The target was PksB, a putative zinc-dependent hydrolase of bacterial polyketide biosynthesis.

Target sequence: MNSFQVYQLKLKSMFFKNYCYIIMDTATKQTAIVDPAWELDTIELLLNKINADLVMILLTHSHFDHVNLVNPLLKKYNPQVVMSAKEIDYYKFACNNLMPIAHDDLLTVGDTKIKCLLTPGHTAGSACFLLSDCLFTGDTIFIEGCGMCDANGGNPAEMYNSIQLIKNTVSPDVLIYPAHSYGKAPGYPLNYLLKENIYFQIDKREHFIAFRMRKNQNNLFTFY

The starting design was a 64-residue, three-helix minibinder: ISARELTDESLELLKRRVSEYFRLSSEEFLDIVARRFKKFVARHGSGKTLDEAIEDYQEYLARR

Predicted structure:
Amino acid sequence: MNSFQVYQLKLKSMFFKNYCYIIMDTATKQTAIVDPAWELDTIELLLNKINADLVMILLTHSHFDHVNLVNPLLKKYNPQVVMSAKEIDYYKFACNNLMPIAHDDLLTVGDTKIKCLLTPGHTAGSACFLLSDCLFTGDTIFIEGCGMCDANGGNPAEMYNSIQLIKNTVSPDVLIYPAHSYGKAPGYPLNYLLKENIYFQIDKREHFIAFRMRKNQNNLFTFY
Amino acid sequence: ISARELTDESLELLKRRVSEYFRLSSEEFLDIVARRFKKFVARHGSGKTLDEAIEDYQEYLARR
Repeated sequence: MNSFQVYQLKLKSMFFKNYCYIIMDTATKQTAIVDPAWELDTIELLLNKINADLVMILLTHSHFDHVNLVNPLLKKYNPQVVMSAKEIDYYKFACNNLMPIAHDDLLTVGDTKIKCLLTPGHTAGSACFLLSDCLFTGDTIFIEGCGMCDANGGNPAEMYNSIQLIKNTVSPDVLIYPAHSYGKAPGYPLNYLLKENIYFQIDKREHFIAFRMRKNQNNLFTFY
Repeated sequence: ISARELTDESLELLKRRVSEYFRLSSEEFLDIVARRFKKFVARHGSGKTLDEAIEDYQEYLARR
């Protein structure tokens, strides 16, 4: 019996494809949304269908394709907006109802607890959100890879540390819900990534940095 | 091609191609890449030559 329900939305605009997630506390209908983007009507239709009370927006980081529906959703539902203090401070992200969070902070949505993990590397203050059996990873890790680290605020050494943190603190049975796919659907257990995702198999920091920043990377924005 | 058909010479060719293409030089790391190539060939190598399988694997890695 699940105390919360997860809804997966694959949303798009022109060339962009993102997974957005809705987390509804079953007892109270209080609801969080992760990285809302692109298709406001699709999101609103689902919220209405499930009788969701949208109280929180969880932002893994500040890139446009994760935040572009924050203001429309604020206008209609007035939710709390969550982003790491490091992300806010580095990129000067601003909106109404913004609540900074830090590593290991605990959020509550109805009776559902959400742990914040600070996992920098893709951006200066990227975060993952951990529930009892799932992890929302934004662009930190994908089923098949990890996020790029070469844009402003990115850092492959920090990405290495963040991946070690996930390996050491998240149960192998926890399902991974990334914001993008290179072919594999979201919802594989972390144990699958330990076996199949090369970034989880590189033990030395210098090898990880070299591979993440390797020459001749192709099609890094071609998502499925 | 099947994973059983991969020789030490095949794996050394793979390592050279991957090393040159991505500018990666650690032999320890290239051994990891070569072990993963065996699994890749087992899954995707049917009907491919060694050269074709290496090119496919390079594309696979380039997108990771």

The site lay mostly near the target's C-terminus. Its helices presented the nonpolar I198, I202, A210 and F211 alongside E196, Q201 and H207, while loops supplied E144, Y182, K204 and the stretch from R214 to N218.

All structures were predicted, and effects on binding were computed from them rather than measured. Each step made one mutation in the template, meaning the best design up to that point.

## Step 1: R64W

The binder's last residue, R64, lay against target E144 and hydrogen-bonded through its backbone to Y199. With tryptophan there, predicted affinity was about the same, and the template stayed. The ring reached target E144, G145, Y182, I198 and F211, but contacts elsewhere disappeared, including binder L61 with F211. The gains and losses may have cancelled.

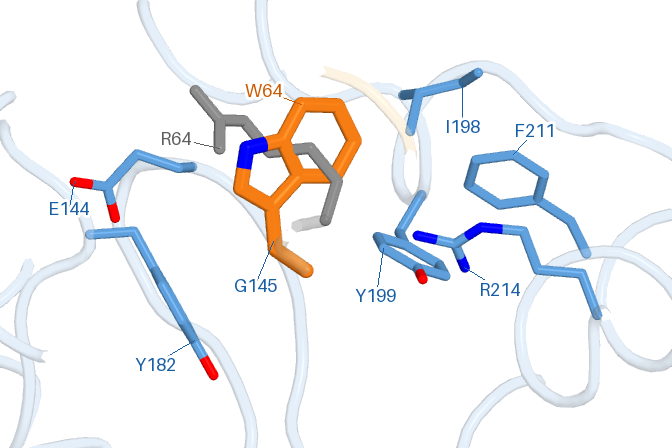
R64W, with the old side chain in gray, the new one in orange, and target residues including E144, Y182 and F211 in blue. The close-ups each come from a single predicted structure, whose polar contacts are dashed; the text counts only contacts that most of the models share.

## Step 2: F22I

In binder helix 1, F22 rested on target R214 and shared a backbone hydrogen bond with K215. Isoleucine was predicted to be tolerated, without a gain, and was not kept. It touched both F211 and R214 of the target, perhaps offsetting the loss of the K215 bond.

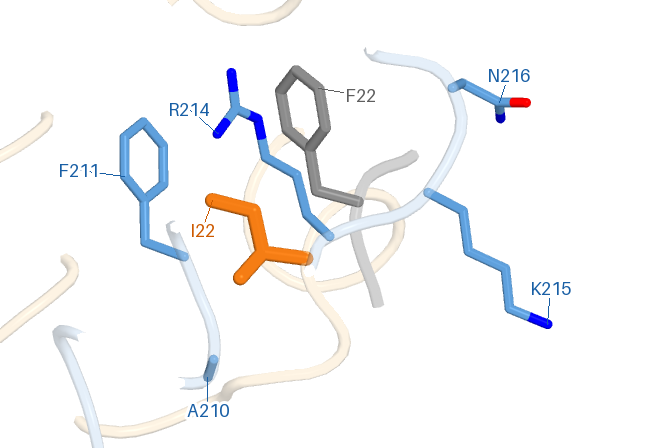
F22I beside target F211, R214 and K215.

## Step 3: R36M

R36, in binder helix 2, touched target I198 and hydrogen-bonded to Q201 and the E196 backbone. Methionine made the modelled interaction far stronger, and this variant became the template.

M36 gave up both bonds but nestled against the same residues. Elsewhere, binder K39 gained a hydrogen bond to the backbone of target K195, and binder R64 engaged target Y182. A flexible, uncharged chain probably suited the surface around I198 better than arginine, whose charge is costly to remove from water.

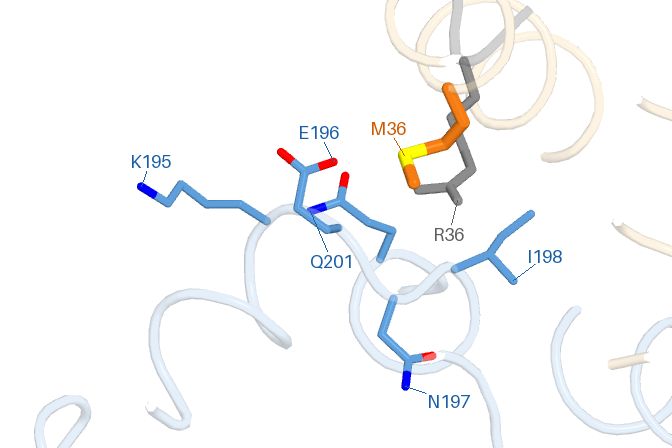
R36M with target E196, I198 and Q201.

## Step 4: M36F

Phenylalanine replaced the new M36, which sat against target E196, I198 and Q201. The result was a poorer predicted binder, so methionine stayed. The ring kept those neighbours and added N197, so lost contacts did not explain the drop. A rigid, bulky group may have fitted less comfortably.

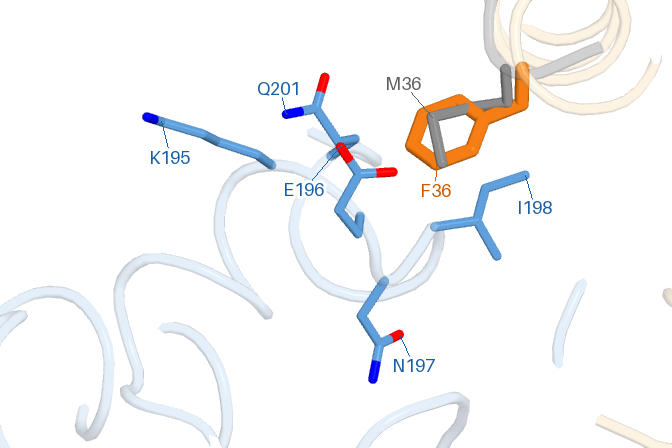
M36F among target E196, N197, I198 and Q201.

## Step 5: R64I

In the current template, binder R64 formed a salt bridge with target E144, touched Y182 and bonded to its backbone, and used its own backbone to bond to Y199 and R214. Isoleucine was predicted to be advantageous and was carried forward, giving R36M/R64I.

I64 still lay against E144 and Y182, with backbone bonds now to Y199 and R212. Binder Y60 also met target E144, and binder R63 met T222. A compact nonpolar residue may have let the binder's end settle in a way that tryptophan, tried on the earlier template, did not.

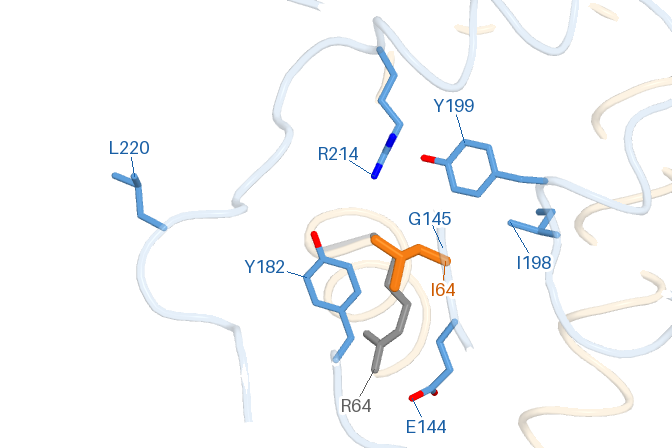
R64I near target E144, Y182 and Y199.

## Step 6: F22Y

This mutation added a hydroxyl to binder F22, the neighbour of target R214 and K215. Predicted affinity was lower, and the template was unchanged. Tyrosine touched R214 and N216 but lost the backbone bond to K215. Isoleucine had lost that bond without penalty, so the extra length or polarity seemed a likelier cause.

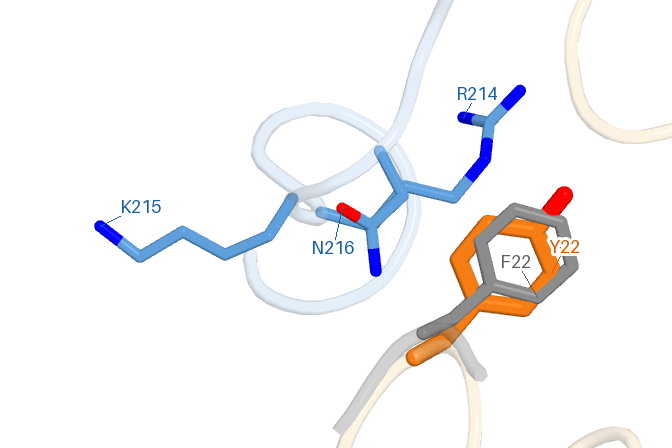
F22Y alongside target R214, K215 and N216.

## Step 7: A62L

A62, in binder helix 3, made a backbone-to-backbone hydrogen bond with target N218. Leucine was expected to hurt and was set aside. It touched target N216 and bonded through its backbone to R214, while the N218 bond vanished and binder Y21 lost packing with N216. The larger side chain probably disturbed the fit against this loop.

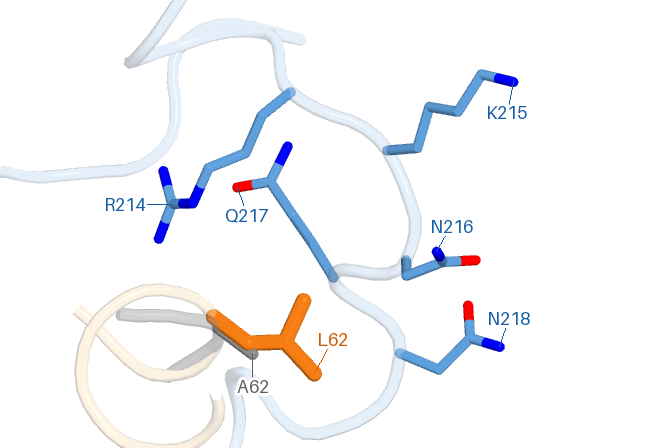
A62L and the target loop from R214 to N218.

## Step 8: M36E

Glutamate took the place of binder M36 beside target E196, I198 and Q201. The modelled interaction got weaker, and methionine was retained. E36 still touched I198 and Q201 but not E196, which also lost its salt bridge with binder K39. Repulsion between the two glutamates was a plausible cause.

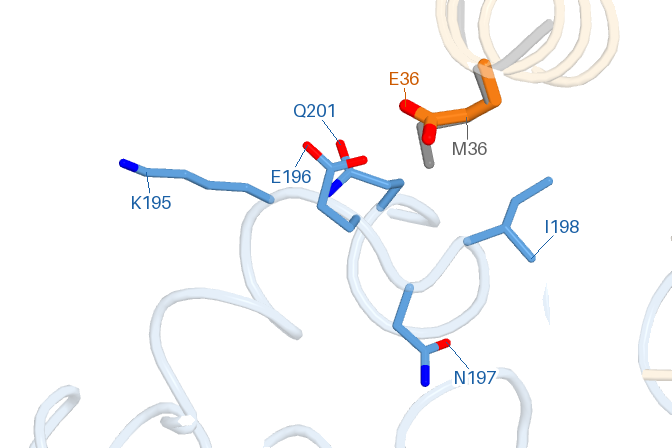
M36E next to target E196, I198 and Q201.

## Step 9: I64E

Binder I64 leaned on target E144 and Y182, its backbone held by Y199 and R212. Glutamate was predicted to be severely damaging and was not adopted. The binder shifted on the target, leaving E64 against M148 instead. Placing a negative charge near target E144 likely disfavored the original arrangement.

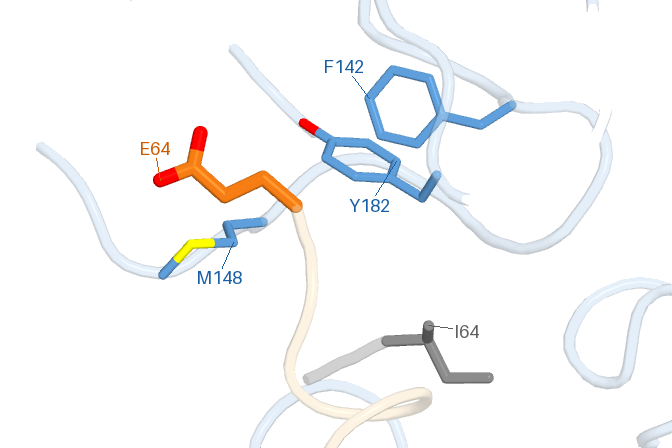
I64E, with the old binder laid onto the new pose, near target F142, M148 and Y182.

## Step 10: A62D

Binder A62, the backbone partner of target N218, was changed to aspartate. Predicted affinity fell, so alanine remained. D62 only grazed target R214 and N216, forming no salt bridge, and the N218 bond was again absent. Similar results for a nonpolar and an acidic replacement suggested that small size mattered here.

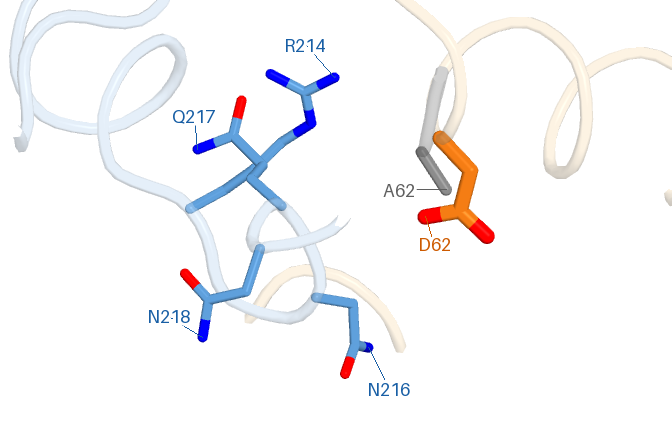
A62D with target R214, N216 and N218.

## Step 11: Y60W

Y60, in binder helix 3, touched and hydrogen-bonded to target E144. Tryptophan left the modelled interaction essentially unchanged and was not taken forward. It lost the hydrogen bond but contacted both E144 and Y182, apparently an even trade.

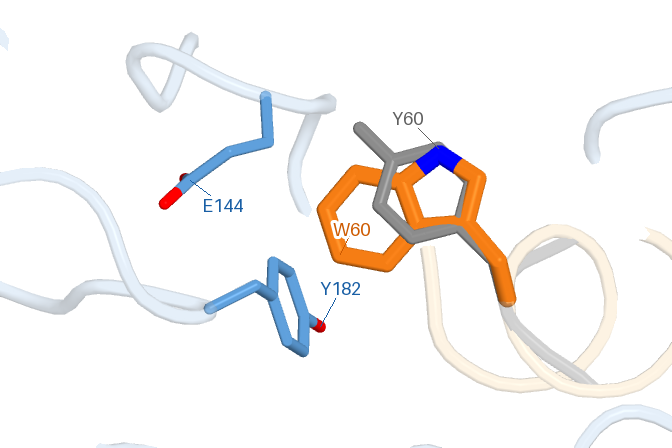
Y60W beside target E144 and Y182.

## Step 12: E28L

In binder helix 2, E28 lay against target H207 and formed a salt bridge with K204, although it was also close to the like-charged D203. Leucine gave a poorer predicted binder, and glutamate stayed. L28 scarcely reached K204 or H207, and binder I32 lost contact with target Q201. The salt bridge and packing were probably worth more than any relief from repulsion.

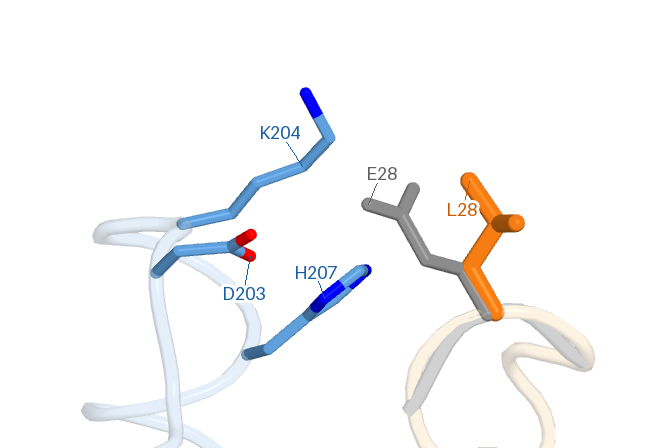
E28L near target D203, K204 and H207.

## Step 13: L61E

Binder L61, in helix 3, hydrogen-bonded through its backbone to target R214. With glutamate, predicted affinity was far lower, and the template stood. E61 gained a salt bridge to R214 and touched F211, but the binder moved and its Y21 lost hold of target N216. The new ion pair apparently could not repay the cost of a charge beside a nonpolar surface.

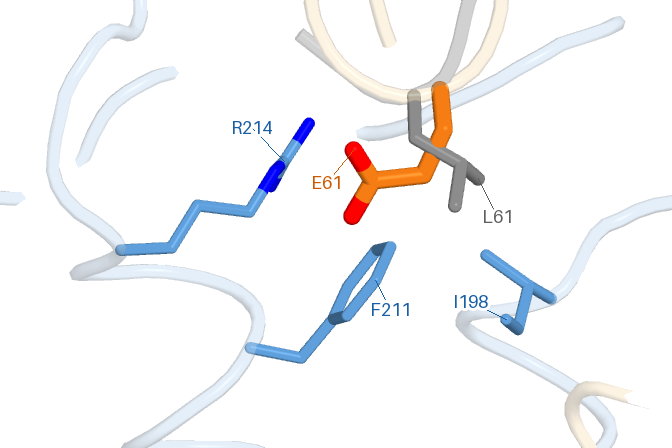
L61E among target I198, F211 and R214.

## Step 14: F22W

Tryptophan was substituted for binder F22, which rested on target R214 and bonded to K215. This was expected to hurt, so phenylalanine was kept. W22 touched R214 and hydrogen-bonded to the K215 backbone, but binder Y21 lost its bond to target N216. As with tyrosine, a group larger than phenylalanine may have crowded the loop.

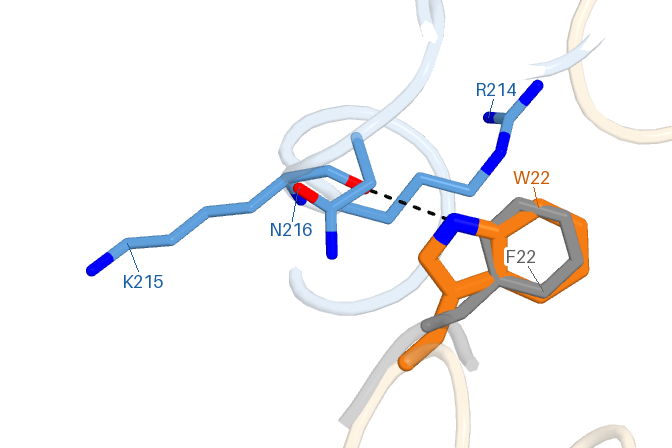
F22W against target R214, K215 and N216.

## Step 15: L61K

Binder L61, with its backbone bond to target R214, was next changed to lysine. The variant was a far poorer predicted binder and was dropped. It could not be placed reliably on the target, so no new contacts could be read. The penalty for either charge suggested a need for a nonpolar residue, perhaps partly to support the binder's own fold.

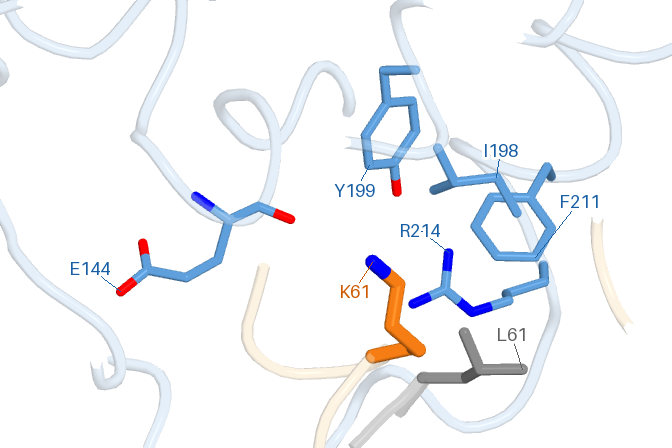
L61K with target I198, F211 and R214.

## Step 16: F29L

F29, in binder helix 2, sat against target I202, H207 and F211. Leucine strengthened the modelled interaction and entered the template. It kept the same partners, while binder I32 gained contact with target I202 and binder L24 with R214. The smaller side chain may have let its neighbours approach more closely.

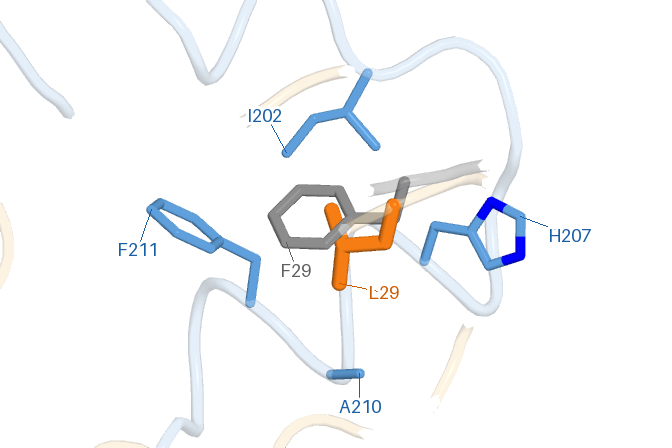
F29L facing target I202, H207 and F211.

## The best design and what the target favored

The best variant was F29L/R36M/R64I, a far better predicted binder than the start, with a confidently modelled interface.

Final sequence: ISARELTDESLELLKRRVSEYFRLSSEELLDIVARMFKKFVARHGSGKTLDEAIEDYQEYLARI

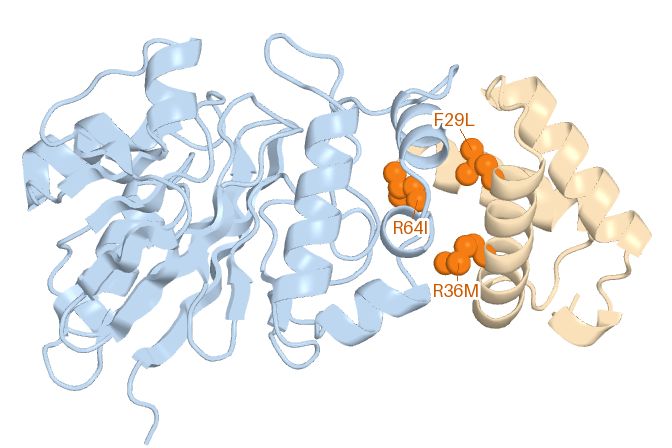
The final complex, with the target in pale blue, the binder in pale orange and the F29L/R36M/R64I side chains as orange spheres.

The predictions favored medium-sized nonpolar side chains at three binder positions: leucine at 29 against target I202, H207 and F211, methionine at 36 against E196, I198 and Q201, and isoleucine at 64 against E144 and Y182. Aromatic rings offered no advantage at these positions, even when they touched more of the target. Around them, binder E28 paired with target K204 and was worth keeping. Binder K39 and R43 paired with target E196, though neither was varied.

Along the target loop from R214 to N218, the hydrogen bonds ran largely through the binder's backbone, yet side chains still mattered. The models preferred phenylalanine or isoleucine at binder position 22, leucine at 61 and a small alanine at 62, and accepted tyrosine or tryptophan at nearby 60. They disfavored larger rings at 22, bigger residues at 62, and glutamate at 36 near target E196. The heaviest predicted penalties came from glutamate at 64, near target E144, and from a charge of either sign at binder position 61.